# Tuning a minibinder against a DUF2750 protein

The starting design is an 83-residue minibinder that rests two helices and a short strand against its target, a DUF2750 domain-containing protein from Bacteroidota.

Target: MLTSKQIDEILAKTPLKRYKYFMRTAVKEEQIWSLSNDEGWLLLDLASNQDKSAFAVFPHEEFAEIFHRQVGYEGFSAVPLDLYEFIEWLDGLEAEHIEVAVFPTPDLQSVVVRAAHLKDDFQAEFDKDKDENED

Starting binder: DEEEEDEEAFLSISARFLPLFSSSSSSADLARFLVSLRRYLRRRFSGKRTRRIIKRLREFFRERYEERGGKGARGPVLVVVRQ

Predicted structure:
Amino acid sequence: MLTSKQIDEILAKTPLKRYKYFMRTAVKEEQIWSLSNDEGWLLLDLASNQDKSAFAVFPHEEFAEIFHRQVGYEGFSAVPLDLYEFIEWLDGLEAEHIEVAVFPTPDLQSVVVRAAHLKDDFQAEFDKDKDENED
Amino acid sequence: DEEEEDEEAFLSISARFLPLFSSSSSSADLARFLVSLRRYLRRRFSGKRTRRIIKRLREFFRERYEERGGKGARGPVLVVVRQ
Repeated sequence: MLTSKQIDEILAKTPLKRYKYFMRTAVKEEQIWSLSNDEGWLLLDLASNQDKSAFAVFPHEEFAEIFHRQVGYEGFSAVPLDLYEFIEWLDGLEAEHIEVAVFPTPDLQSVVVRAAHLKDDFQAEFDKDKDENED
Repeated sequence: DEEEEDEEAFLSISARFLPLFSSSSSSADLARFLVSLRRYLRRRFSGKRTRRIIKRLREFFRERYEERGGKGARGPVLVVVRQ
């Protein structure tokens, strides 16, 4: 679906632009992508803060796969998650003090936000989308 | 009327997908199943109708998954890895 040129252009965006791209794409497709194995979903241990963990999310399968190939954790694969399931998960992530790494690139650059903040941003995106579709 | 049509769709689709659901043994399997279910509905129904029906179907299948002892339907089971 995405061409190699499109992938390269999207990956070259700044972390903030990738955050915005992720938000728009997630609402449009009503799904997100993350990484999982037979036992559960990947949780990154952030090197700069040993008590900080982050749940990585991606707008498309290709980006989750690109990230996974570079970090090389055996047994993990890209798995789609329904957007509304993911939004419900954000309450649990917030309670566990797990942040969300939004659309990280292989060099481990991304916007990292609190789960509660991300949930609020989705709500704002839905309110905007509802106004545009209300005709 | 719309409510009767939605009820008929819910019953038909839940029955159609229940056998396929039976193989969902992990949180990732359930996630893949629920995404596939939404995709099926989007091909057959309007966006508004899909949203009404999918809400009931998601809860129906999440409850069935939990009744079987499934974990991670309402939050991830997390695996910590370094870097």

The binder's helix 2 crosses target W41 and the stretch from V79 to D82. Binder R38, together with R58 and R62 on helix 3, forms salt bridges to an acidic patch made of target E30, D82, E85 and E88. Near the binder's C-terminus, its strand pairs with the target backbone at W41 and L43.

All structures and outcomes here come from computation, with no laboratory measurement behind them. Each design is compared with its parent, the best design so far.

## 1. What does A31M do in helix 2?

Predicted affinity is essentially unchanged. Alanine already touches target W41 and L81, and methionine keeps both while reaching target E85 and W89. The backbone of binder A73 also gains a hydrogen bond to that W89. The extra contacts bring no clear benefit, so the parent stays.

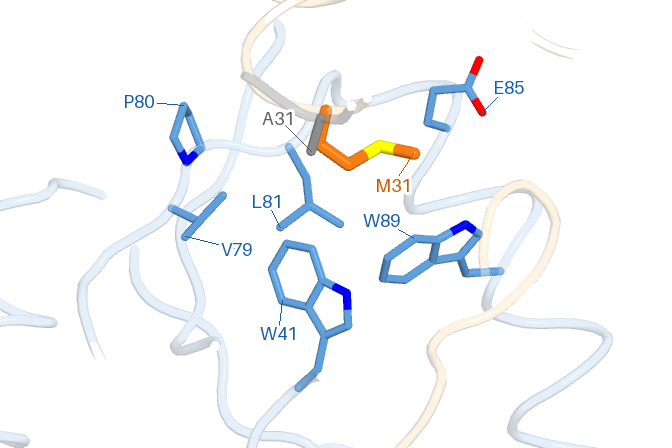
A31M is shown with the old side chain in gray, the new one in orange, and target residues including W41, L81, E85 and W89 in blue. In every panel, a dashed line is a polar contact in that particular model; the text goes by what most predictions agree on, which may be fewer bonds.

## 2. How do R38I and V81A fare together?

The pair is predicted to destabilize the complex severely and is dropped. In the parent, R38 forms salt bridges with target E30 and D82, while V81, just past the strand, nestles against target L42, Y73 and F76. The variant cannot be placed reliably on the target. Lost charge and reduced hydrophobic bulk are both plausible causes, but this design cannot separate them.

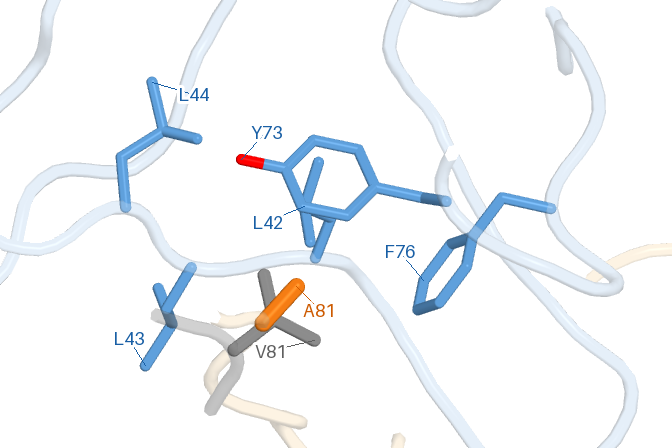
V81A is shown beside target L42, Y73 and F76.

## 3. What follows from P76F in the loop before the strand?

Predicted affinity holds about level, and the swap is not kept. Proline lies against target W41, W89 and L93. Phenylalanine trades W89 for target L43, F55 and I98, and the binder shifts. Contacts appear elsewhere, but binder L78 leaves target F55 and binder V79 leaves target E39 and G40, so gains and losses may cancel.

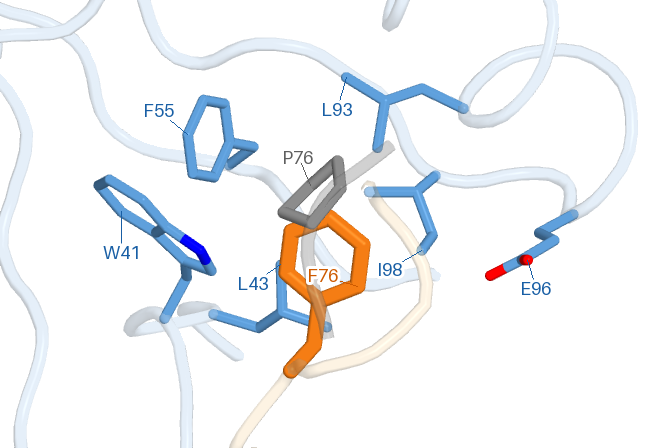
P76F is shown near target W41, L43, F55, L93 and I98, with the old binder laid onto the new pose.

## 4. What about A73L with P76E in the same loop?

Predicted affinity decreases, so neither swap is kept. Binder A73 only grazes the target, whereas leucine covers target W41, W89 and L93, the surface proline used to occupy. Glutamate at 76 instead makes a hydrogen bond to target W41, and the binder's strand loses some packing. A charge may sit poorly beside this hydrophobic patch, though either swap could be responsible.

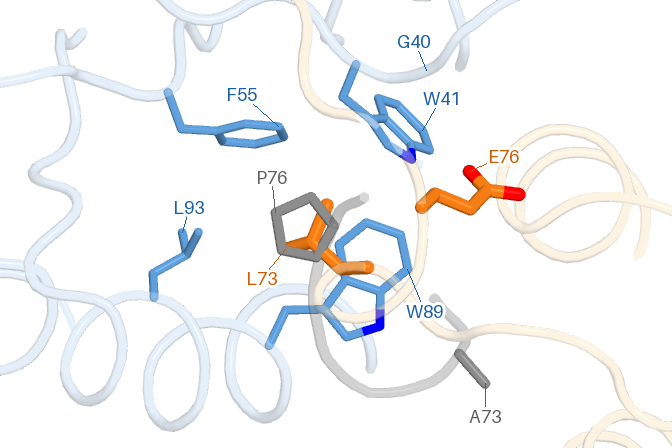
P76E and A73L are shown near target W41, W89 and L93, with the old binder laid onto the new pose.

## 5. What happens when R32L joins P76V?

A large drop in predicted affinity follows, and the parent stays. Binder R32 on helix 2 had rested on target V79 and P80, and binder P76 on target W41, W89 and L93. Both replacements are hydrophobic, yet no dependable arrangement of the complex emerges, leaving no new contacts to show which swap matters.

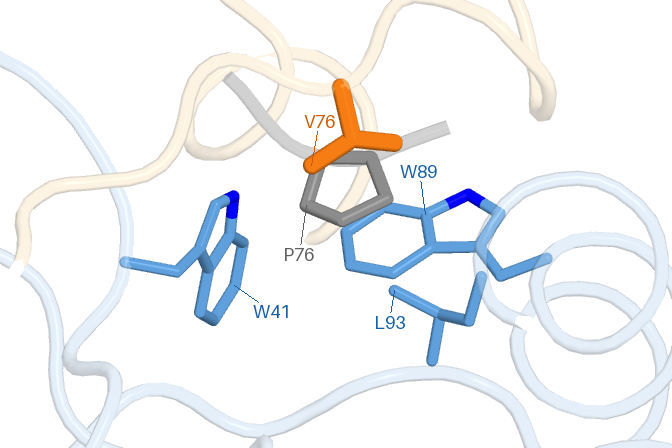
P76V is shown beside target W41, W89 and L93.

## 6. How does V77A, just before the strand, compare?

It makes little difference to predicted affinity and is not carried forward. Valine's backbone hydrogen bond to target W41 disappears, and alanine finds no lasting contact. Binder L78 also loses target F55. This end of the strand pairing appears to tolerate some loosening.

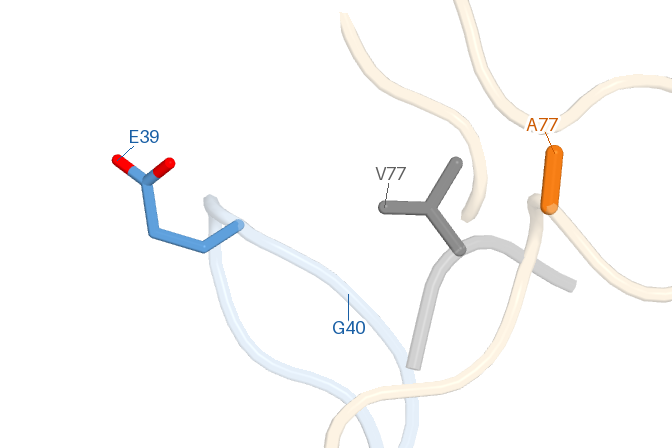
V77A is shown next to target E39 and G40.

## 7. What does R32M do on its own?

This swap is predicted to destabilize the complex and is set aside. Arginine spans target V79 and P80, while methionine touches only the proline. A long, flexible side chain is apparently not enough here, and arginine's extra reach or charged tip may matter.

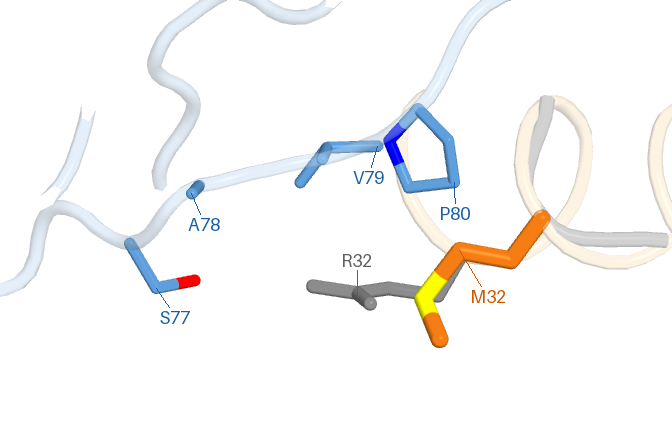
R32M is shown along target S77, A78, V79 and P80.

## 8. And what does R32V do?

Predicted affinity falls, so arginine stays. Valine touches target W41 and V79 but gives up P80. Nearby contacts on helix 2 rearrange: binder A31 gains target D82 and E85, binder S27 and A31 lose target W41, and binder A28 loses target V79. The short, branched side chain may change how the helix seats itself.

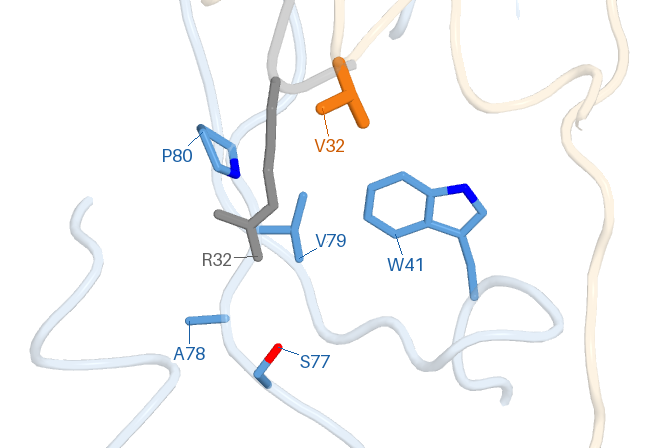
R32V is shown with target W41, V79 and P80.

## 9. What comes of R42K, farther along helix 2?

Predicted affinity increases, and this design becomes the parent. Arginine hardly reaches target E30, whereas lysine forms a salt bridge with it. Both are positive, so the gain probably reflects better placement of the charge. It comes even though binder V77 loses its backbone bond to target W41 and binder L78 loses target L43 and F55.

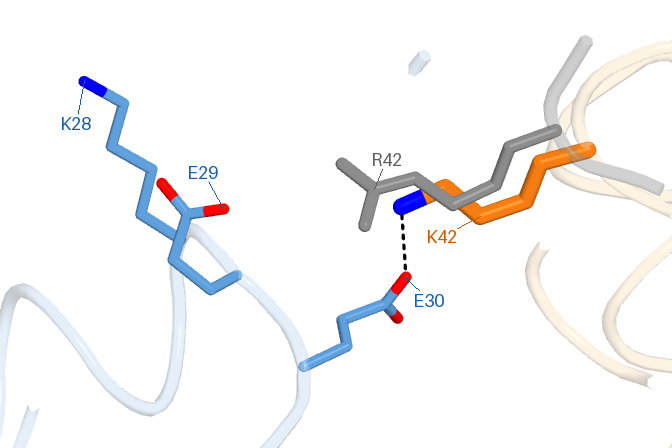
R42K is shown beside target K28, E29 and E30.

## 10. How does the new parent respond to P76Q?

The swap is predicted to destabilize the complex and is discarded. Proline's packing against target W41, W89 and L93 gives way to a backbone hydrogen bond with W41. A polar side chain seems a poor substitute on this hydrophobic surface, where phenylalanine was tolerated.

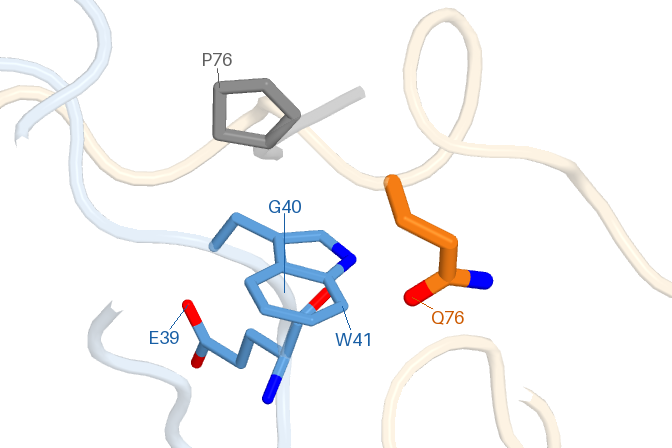
P76Q is shown near target E39, G40 and W41, with the old binder laid onto the new pose.

## 11. What is the effect of R32Q?

Predicted affinity decreases sharply, and the parent is retained. In this parent, arginine touches target V79 and hydrogen-bonds to target S77. Glutamine keeps only the V79 contact, and the binder shifts, with its S27, A28 and R62 losing their packing on target W41, V79 and E85, respectively. Neither polar nor hydrophobic replacements have matched arginine, which may help hold helix 2 in position.

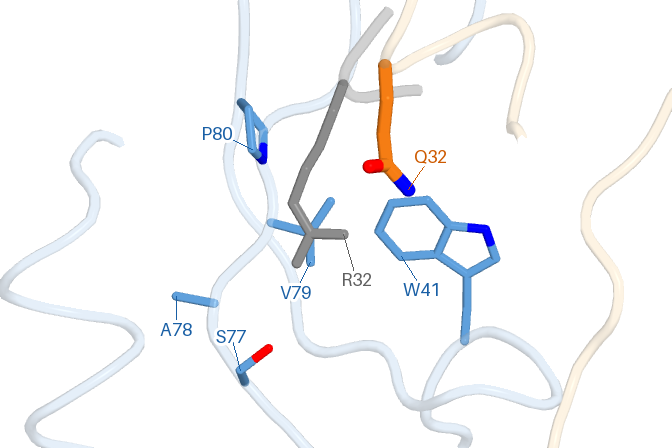
R32Q is shown with target W41, S77, V79 and P80.

## 12. What does A28G change?

It is predicted to destabilize the complex greatly, so alanine stays. The alanine's methyl group, early in helix 2, sits against target V79. With glycine, the binder has no trustworthy placement. Removing that small contact could be costly, and glycine's flexibility could also weaken the helix.

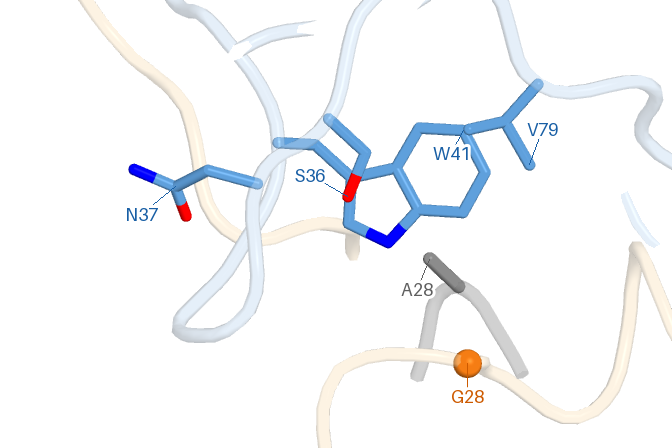
A28G is shown near target S36, N37, W41 and V79, with the variant laid onto the earlier design's pose.

## 13. How does R38V fare in helix 2?

Predicted affinity goes down, and the swap is rejected. Arginine pairs with target E30 and D82 and leans on target Y84, while valine merely brushes D82. Binder R58 picks up a salt bridge to that aspartate, but this apparently cannot replace a long, positive side chain at 38.

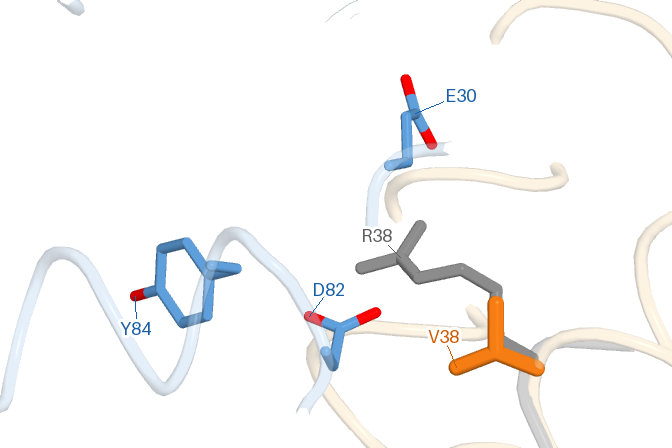
R38V is shown facing target E30, D82 and Y84.

## 14. What do S46D and R62K do together?

The pair is predicted to stabilize the complex, and both swaps join R42K in the parent. Binder position 46, in a loop, makes no persistent target contact as either serine or aspartate. On helix 3, lysine at 62 keeps arginine's salt bridges to target E85 and E88. The strand-region contacts lost in design 9 return, while binder S27 stops packing against target W41. Contacts at the swapped positions do not explain the gain, and neither swap can be credited alone.

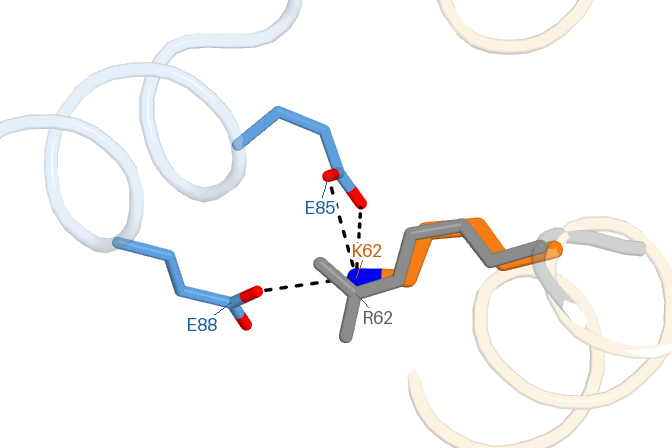
R62K is shown beside target E85 and E88.

## 15. What happens with R38Y?

Predicted affinity drops steeply, so the parent stands. Tyrosine touches and hydrogen-bonds to target E30, but arginine's salt bridges and its contact with target Y84 are gone. Binder L34 and K62 also lose packing on target E85, and binder R58 on target Y84. As with valine, the missing charge probably hurts, and the rigid ring may further disturb its neighbours.

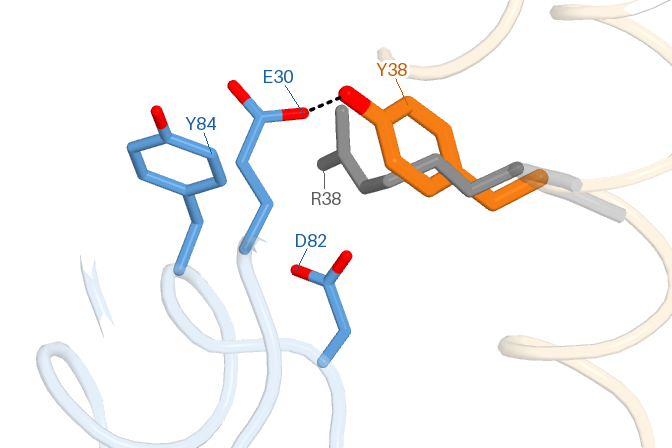
R38Y is shown facing target E30, D82 and Y84.

## 16. What does V80S do in the strand?

The swap is predicted to stabilize the complex and is kept. Valine rests against target L43, which serine scarcely touches, so the contacts do not account for the improvement. One possibility is that a small polar side chain is better suited to this edge of the interface.

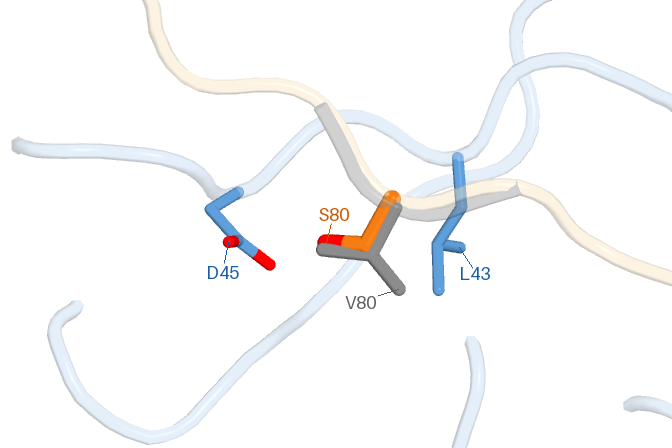
V80S is shown next to target L43 and D45.

## The resulting binder

Design 16 is the best overall, carrying R42K, S46D, R62K and V80S. Its predicted affinity is far higher than that of the starting design, and its interface is modelled with confidence.

Final binder: DEEEEDEEAFLSISARFLPLFSSSSSSADLARFLVSLRRYLKRRFDGKRTRRIIKRLREFFKERYEERGGKGARGPVLVSVRQ

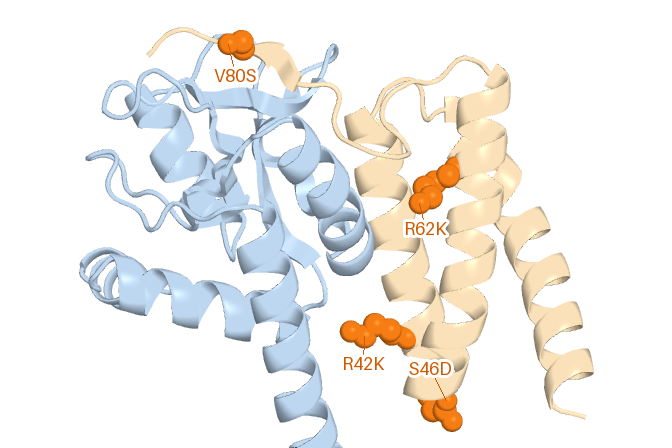
The whole final complex is shown with the target in pale blue, the binder in pale orange, and side chains that differ from the start as orange spheres.

## What this target wants from a binder

The predictions favor positive side chains facing the target's acidic patch. That means arginine at binder position 38 for target E30 and D82, lysine at 42 for target E30, and binder R58 and K62 for target E85 and E88. The evidence for K62 comes only in combination with binder D46.

Against target V79 and P80, the predictions favor keeping binder A28 and R32. Binder position 31 accepts alanine or methionine, and position 76 accepts proline or phenylalanine over the hydrophobic surface around target W41 and L93. Added bulk brings no predicted gain at either site.

The favored strand pairs its backbone with target W41 and L43. Hydrophobic binder residues L78, V79 and V81 supply the packing, while serine is preferred to valine at 80.

The binder swaps to avoid, by these predictions, are glycine at 28, uncharged replacements for arginine at 32 or 38, and glutamine at 76. Glutamate and valine at 76 are also suspect, although each was tried only alongside another swap.